The target is cellulose synthase from Gammaproteobacteria.

Target sequence: MATGATLYVFRIDLADQDRNLYGSHSLKVARHPSETAERMVARVLAWCLHADEQLSFGKGLSNPEEADLWLHDDGGDVVHWIEVGEPEPERLKKAARQGRKVSVLGYLRSQPVWWQKQGAAIRQLKDVTVQQVPWEVIQQLASDLPRQVSWQVMISEGMFYITQADGETIECPIETLHD

Starting nanobody, numbered sequentially rather than by an antibody scheme: QVQLVESGGGLVQAGGSLRLSCAVSGRTFSDYDMGWFRQAPGKEREFVAGIFALFGTTYVADSAKGRFTISRDNAKNSVYLQMDSLKPEDTALYYCAANDVNRGGSFFRASSIDYWGQGTQVTVSS

The predicted pose of the binder on its target:
């Protein structure tokens, strides 16, 4: 039973001090009924972490041919493939073909078990980076999300600092598991 | 079409203050991230401070933190850079810059700026 995705608008003031990238952005993010709010938030954080003028969200459905986010060069070739969650090593191997850069942003409570099982295979892959953010922070950010979300996001020295509309700032460490 | 006109530059003694102004022509002022870059002789243009359209968030480069303050006045379609405790190394041509937030994906760095002013000279004598 296929239904249309729900459209969320994330209004982001981004200050990435690690990359000297600053801008105000309005991100339209499609959330399909099978996607949790936590996964959608992880996709938005991955966008902030890898932000580029040509970075785009995938269609928001699980699809072997689509990244969760991806960056195309001026010639239309995918140069950066980004996955959120706990992808299988075979998916990452396929994503890394043709020398593509691949990034994974883990956010699930099961991350330590996933990494224990899959980490050895993933470490064998070239040009794959694995990072994670704490599940508890993702849960907090995903709680009771409205259709229009306003965040101020600062990235500095491997930390997100996320200020929500109510003025509360949440610190979210970004841990690198493999690069 | 958007025009940016800077004013307020000049010669000042070290430790002094200047206030730069940037008037923005057109009826879309609220759609722009606004800011200031500077260029010293022989150097590349560098970010100084920005104020973003969506929430009015401000960011100041580390070299100017605690000394410079950016603000905007929507009624006057103007952006201001208050520069205090000026040092000789602040001597540069200061440029007003604007990015249209509706273009999406545009970041406030020199290679990505949509509109530049002509610049106003700030000279800080020792």
């Amino acid at each position: 039973m296929a239904t249309g995705a729900t459209l969320y608008v994330f209004r982001i003031d981004l200050a990435d001090q690690d990359r000297n990238l600053y801008g105000s952005h309005s991100l339209k993010v499609a959330r399909h009924p099978s996607e949790t709010a936590e996964r959608m938030v992880a996709r938005v954080l991955a966008w902030c972490l890898h932000a580029d003028e040509q970075l785009s969200f995938g269609k928001g459905l699980s699809n072997p041919e689509e990244a969760d986010l991806w960056l195309h060069d001026d010639g239309g070739d995918v140069v950066h493939w980004i996955e959120v969650g706990e992808p299988e090593p075979e998916r990452l191997k396929k994503a890394a073909r043709q020398g593509r850069k691949v990034s994974v942003l883990g956010y699930l409570r099961s991350q330590p078990v996933w990494w224990q099982k899959q980490g050895a295979a993933i470490r064998q892959l070239k040009d794959v980076t694995v990072q994670q953010v704490p599940w508890e922070v993702i849960q907090q950010l995903a709680s009771d999300l409205p259709r229009q979300v306003s965040w101020q996001v600062m990235i500095s020295e491997g930390m997100f600092y996320i200020t929500q509309a109510d003025g509360e700032t949440i610190e979210c460490p970004i841990e690198t598991l493999h690069d | 079409q958007v025009q940016l006109v800077e004013s307020g530059g000049g010669l000042v003694q070290a430790g002094g203050s200047l206030r730069l102004s940037c008037a923005v022509s057109g009826r879309t002022f609220s759609d722009y991230d606004m800011g200031w870059f500077r260029q010293a002789p022989g150097k590349e243009r560098e970010f100084v401070a920005g104020i973003f359209a969506l929430f009015g968030t401000t960011y100041v480069a580390d070299s100017a933190k605690g000394r410079f303050t950016i603000s905007r006045d929507n009624a006057k379609n103007s952006v201001y850079l208050q520069m205090d405790s000026l040092k000789p190394e602040d001597t540069a041509l200061y440029y007003c810059a604007a990015n249209d937030v509706n273009r999406g994906g545009s970041f406030f760095r020199a290679s990505s700026i949509d509109y530049w002013g002509q610049g106003t000279q700030v000279t800080v004598s020792s």

All structures and outcomes here are predictions from a structural model, unverified by experiment.

The first mutant, G105R in CDR3, is predicted to be severely damaging. Gly105 hydrogen-bonds through its backbone to the target's His25, but with arginine there the model cannot place the nanobody reliably. A long, charged side chain may fit poorly, though there are no dependable new contacts to show why. The starting design remains the incumbent, the best design so far, from which the next mutant is made.

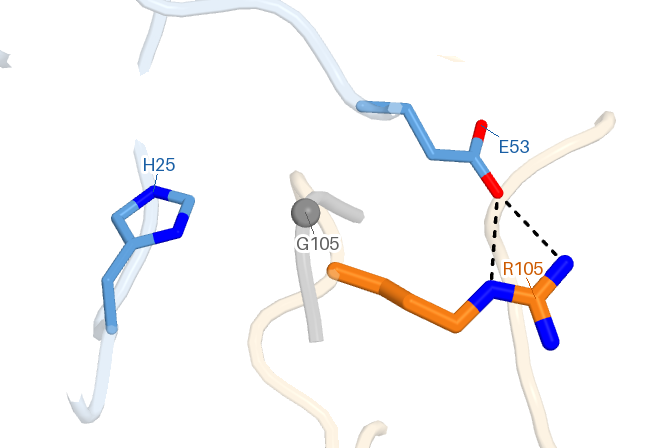
G105R beside target His25 and Glu53, with the old side chain gray, the new one orange and target residues blue. Only one of the repeated predictions is pictured each time, with dashes for its possible hydrogen bonds; some don't hold up in repeat predictions, and the text doesn't count them.

One position along, S106N is predicted to be beneficial. Ser106 only grazes the target's Tyr22, His25 and Glu53, whereas Asn106 hydrogen-bonds to the target backbone at Asn20 and Tyr22 and rests against Leu21. The longer amide probably reaches groups that the short hydroxyl cannot. Although the binder's Arg109 loses its own contact with target Leu21, this mutant becomes the incumbent.

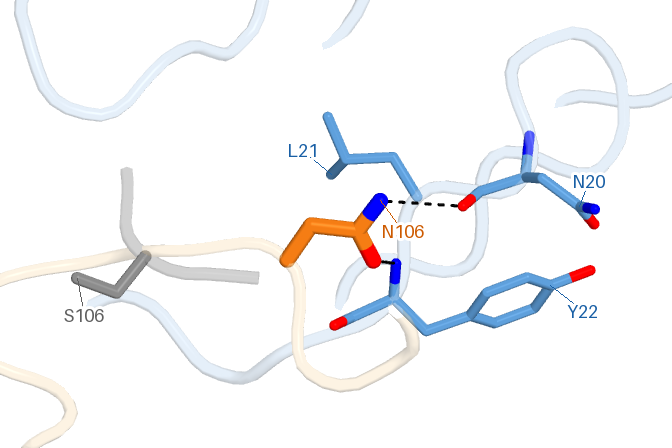
S106N with target Asn20, Leu21 and Tyr22, the old binder laid onto the new pose.

N106D is predicted to be neutral. Aspartate has much the same shape as asparagine, but its side chain cannot donate a hydrogen bond. It keeps the contact with target Leu21 and the bond to the Tyr22 backbone, and drops the bond to Asn20. Meanwhile, target Asp13 exchanges a hydrogen bond with the binder's Thr57 for one with the backbone of binder Phe55. These differences seem to amount to little, and Asn106 stays.

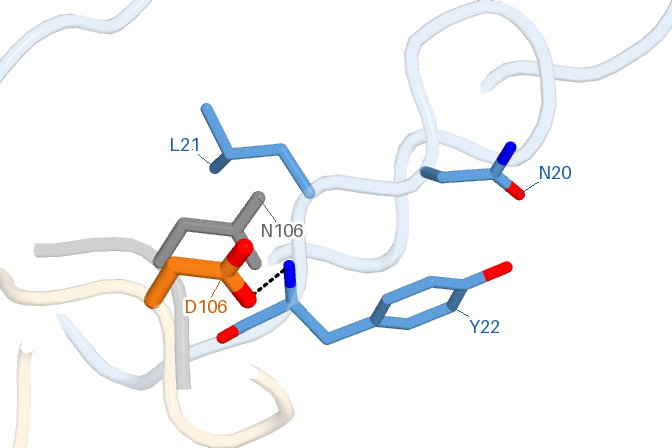
N106D with target Asn20, Leu21 and Tyr22.

In CDR1, D33H makes the nanobody far less likely to bind, by the model. Asp33 sits against the target's Ser24 and hydrogen-bonds to both its side chain and its backbone. With histidine, no trustworthy arrangement of the complex emerges. The ring may be too bulky for the space the carboxylate occupies, and the incumbent stands.

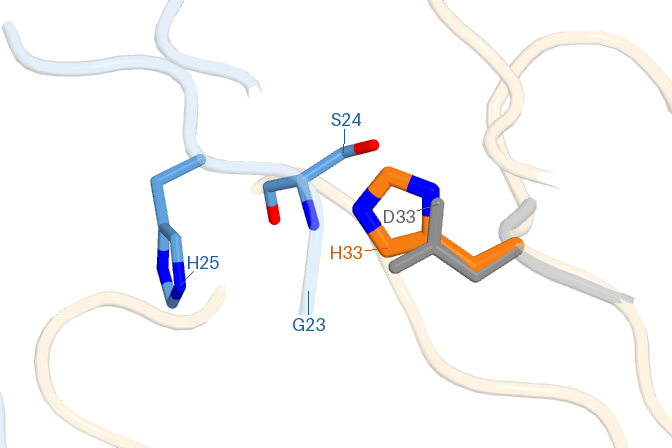
D33H laid onto the earlier design's pose, near target Gly23, Ser24 and His25.

The CDR3 mutant N102L is predicted to bind worse. The replacement trades a polar amide for a hydrocarbon of similar size, yet both residues merely brush the target's Ser26. The contacts do not explain the loss, and Asn102 is kept.

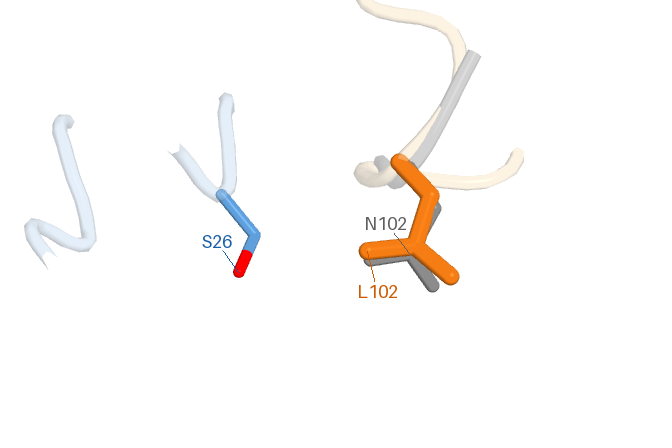
N102L beside target Ser26.

G105Y is predicted to be advantageous. In the incumbent, Gly105 makes only glancing contact with target Tyr22, Gly23, His25 and Glu53. Tyrosine lies against the target's Leu21, Asp52 and Glu53, plausibly covering surface that glycine leaves open. Size alone is therefore unlikely to explain the arginine result: a flat ring may suit this site better than a flexible, charged chain, although arginine was tested before S106N was present. Tyr105 is carried forward.

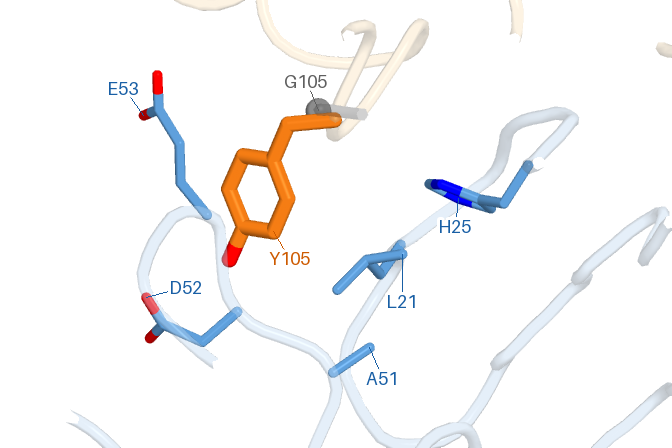
G105Y among target Leu21, His25, Ala51, Asp52 and Glu53.

In CDR2, T57Y is predicted to be strongly deleterious. The small hydroxyl-bearing side chain of Thr57 hydrogen-bonds to target Asp13 and Gln152, while the tyrosine mutant finds no convincing position on the target. Tyrosine also has a hydroxyl, but holds it at the far end of a ring, probably too far out to serve the same partners. Thr57 stays.

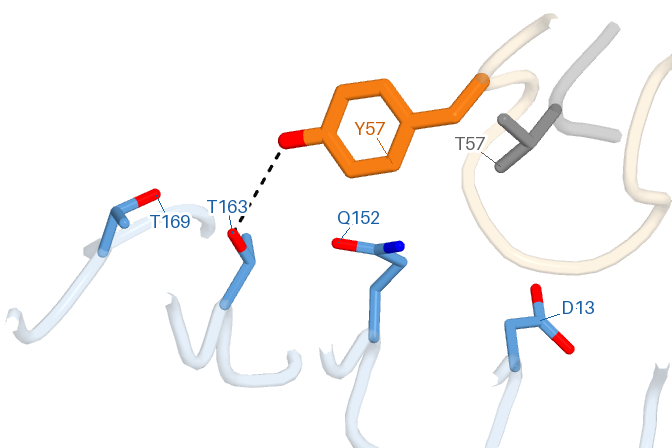
T57Y with target Asp13, Gln152, Thr163 and Thr169.

D33H, now made on the incumbent carrying Tyr105, is again predicted to be highly damaging. It removes the aspartate that hydrogen-bonds to target Ser24, and the binding geometry once more becomes uncertain. The added CDR3 packing apparently cannot compensate, and the replacement is discarded.

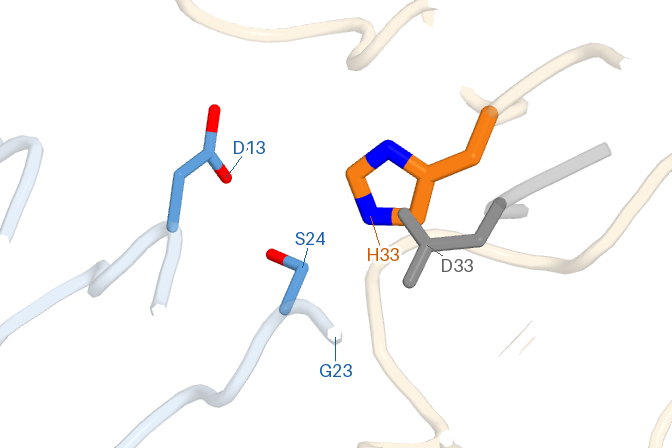
D33H near target Asp13, Gly23 and Ser24.

With F108L in CDR3, the nanobody is predicted to bind much worse. Phe108 lies against the target's Tyr22. Leucine keeps that partner and also reaches target Asn20, so the contacts alone do not account for so large a loss. One possibility is that an aromatic ring fits Tyr22, or supports the loop, in a way a branched chain cannot. The incumbent retains Phe108.

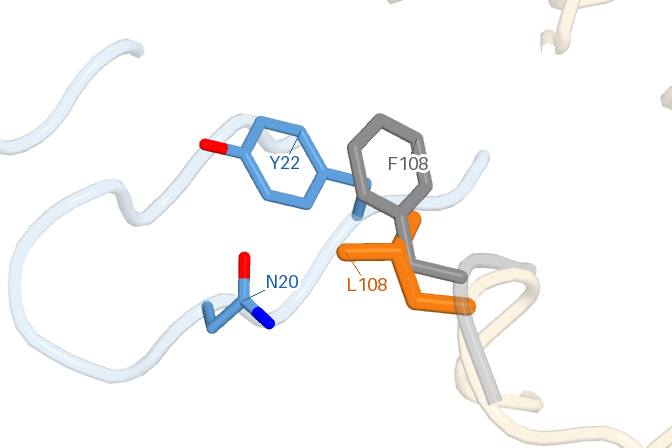
F108L beside target Asn20 and Tyr22.

The CDR2 replacement Y59E leaves binding far less likely, according to the model. Tyr59 also leans on target Tyr22, and the glutamate mutant has no well-defined bound position. Losing the ring and bringing a negative charge to an aromatic patch could both contribute. Tyr59 is kept.

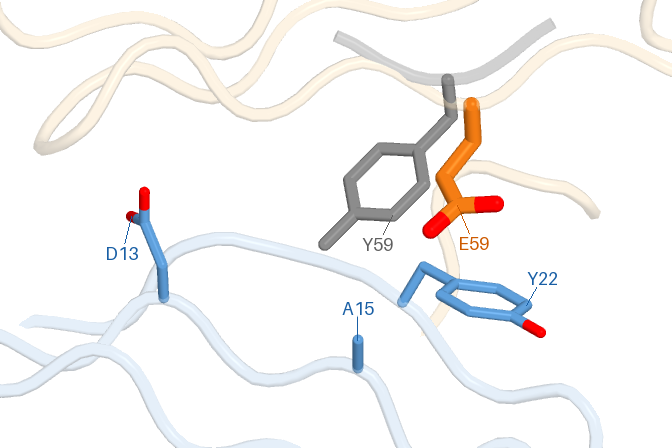
Y59E with target Asp13, Ala15 and Tyr22.

V101I, in CDR3, is predicted to bind better. Val101 touches target Ser24 and forms a backbone-to-backbone hydrogen bond with Ser26, in the same target strand. Isoleucine preserves both interactions and also packs against Ser26. It branches next to the backbone as valine does, so its extra carbon probably adds contact without disturbing the main chain. This mutant becomes the incumbent.

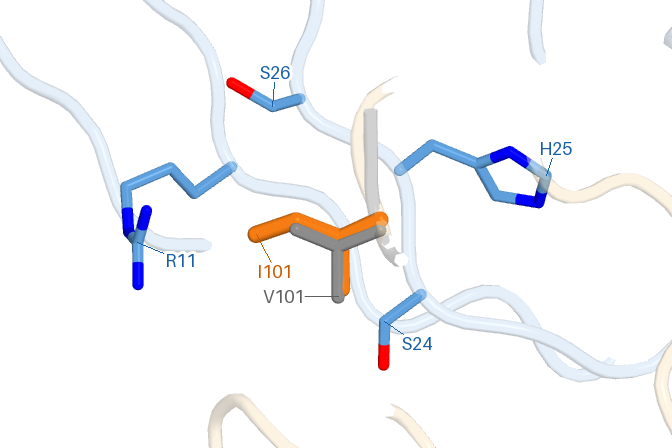
V101I with target Arg11, Ser24, His25 and Ser26.

F52S, in CDR2, is predicted to be deleterious. The Phe52 ring covers target Tyr22 and Gly23, where the absence of a glycine side chain allows a close approach to the strand. Serine gives this up for a hydrogen bond to target Asp13, and the binder's Gly104 loses its backbone bond to target His25. The new polar contact seems a poor exchange for the ring, and Phe52 remains.

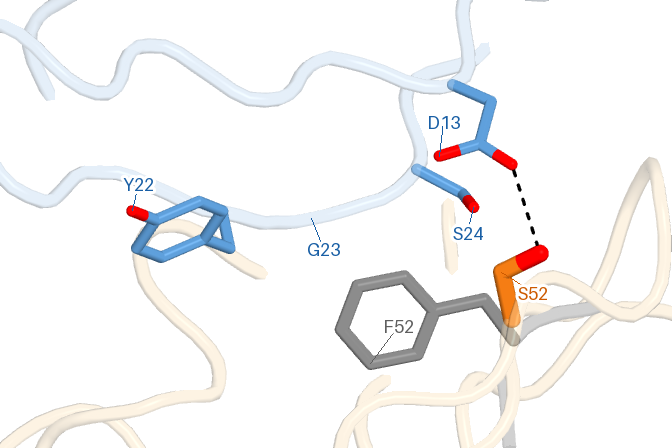
F52S with target Asp13, Tyr22, Gly23 and Ser24.

The double mutant D33S/L54I, spanning CDR1 and CDR2, is predicted to be beneficial. Ser33 gives up aspartate's hydrogen bonds to target Ser24 and scarcely meets it. Leu54 rests on target Arg11, Ile12 and Ser24, whereas Ile54 rests on Arg11, Ile12 and Asp13 and bonds to Asp13 through its own backbone.

The nanobody also shifts on the target. Its Phe52 gains contact with target Asp13, Leu14 and Ala15, while its Phe55 stops packing on Asp13. Hydrogen bonds from binder Thr57 to target Asp13 and from binder Gly104 to target His25 are lost. A better fit along the Asp13 strand may outweigh these losses, but neither replacement is tested alone, so neither can take the credit. Both are carried forward.

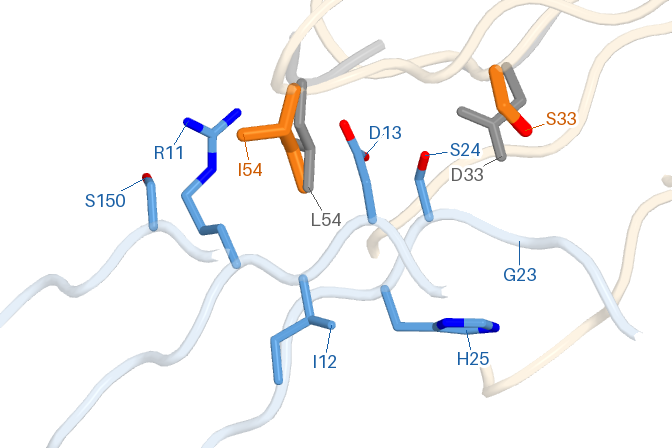
D33S/L54I with target Arg11, Ile12, Asp13, Gly23, Ser24, His25 and Ser150.

I101W is predicted to be very damaging. In the incumbent, Ile101 lies along target Ser24, His25 and Ser26 and keeps its backbone bond to Ser26. Tryptophan retains only the His25 contact, and the nanobody moves. Binder Tyr105 leaves target Leu27 and Trp47, and binder Asn106 loses a backbone bond to His25, although binder Phe55 picks up target Thr163. The large indole probably pushes CDR3 off the strand. Ile101 stays.

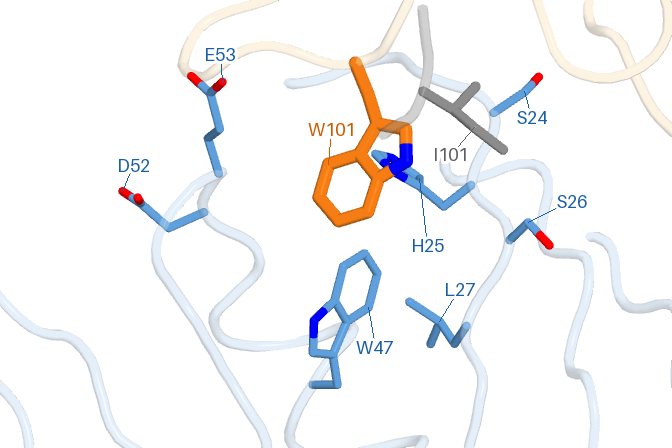
I101W with target Ser24, His25, Ser26, Leu27, Trp47, Asp52 and Glu53, the old binder laid onto the new pose.

The S33Y mutant is predicted to bind far worse. Where serine lightly touches target Ser24, tyrosine finds no consistent partner. Binder Phe108 gains packing on target Tyr22, but binder Tyr105 and Phe107 lose their contacts with target Leu27 and His25, respectively. As with histidine, a ring at position 33 may crowd the neighboring loops. The incumbent is unchanged.

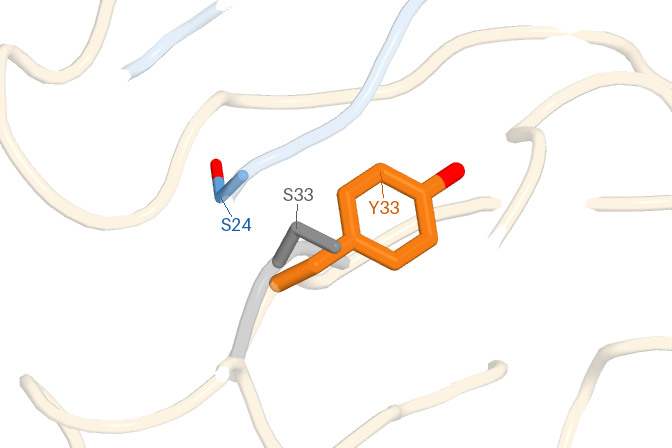
S33Y beside target Ser24.

The best design overall is D33S/L54I/V101I/G105Y/S106N, which is predicted to bind far better than the starting nanobody and has a confidently modelled interface.

Final sequence: QVQLVESGGGLVQAGGSLRLSCAVSGRTFSDYSMGWFRQAPGKEREFVAGIFAIFGTTYVADSAKGRFTISRDNAKNSVYLQMDSLKPEDTALYYCAANDINRGYNFFRASSIDYWGQGTQVTVSS

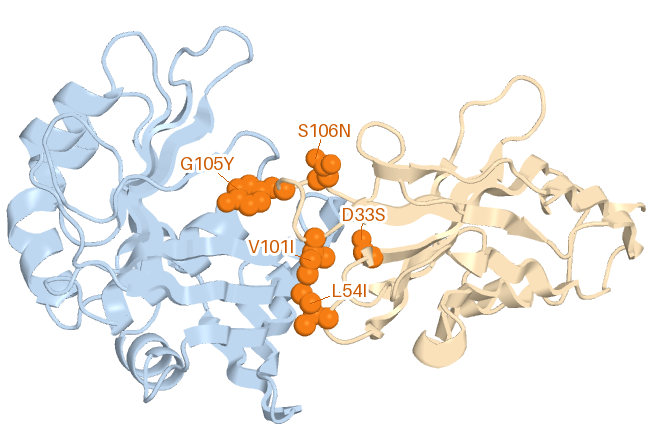
The whole final complex, with the target pale blue, the binder pale orange and the side chains that differ from the start as orange spheres.

The predictions favor a binder that covers the target strands around Asp13 and Tyr22 with aromatic and branched hydrophobic side chains. Rings are preferred at binder positions 52, 59 and 108, all near target Tyr22, even though Phe108 meets that residue through a backbone hydrogen bond in the final complex. Isoleucine at 101 fits along target Ser24 to Ser26, and tyrosine at 105 reaches target His25, Leu27 and Trp47. Ile54 against target Arg11 to Asp13 is favored together with a small Ser33.

Among the binder's polar positions, the model favors compact side chains: threonine at 57, bonded to target Gln152, and asparagine at 106, where aspartate is predicted to be tolerated. Binder Phe55 and Phe107 supply broad packing, while Asp31 and Arg109 form salt bridges with target Arg11 and Glu53, respectively, though no mutant tests these positions.

The predictions argue against bulky rings at binder positions 33, 57 and 101, arginine at 105 and leucine at 102. They also disfavor trading the aromatics around target Tyr22 for smaller or charged residues, even when the replacement offers a new hydrogen bond.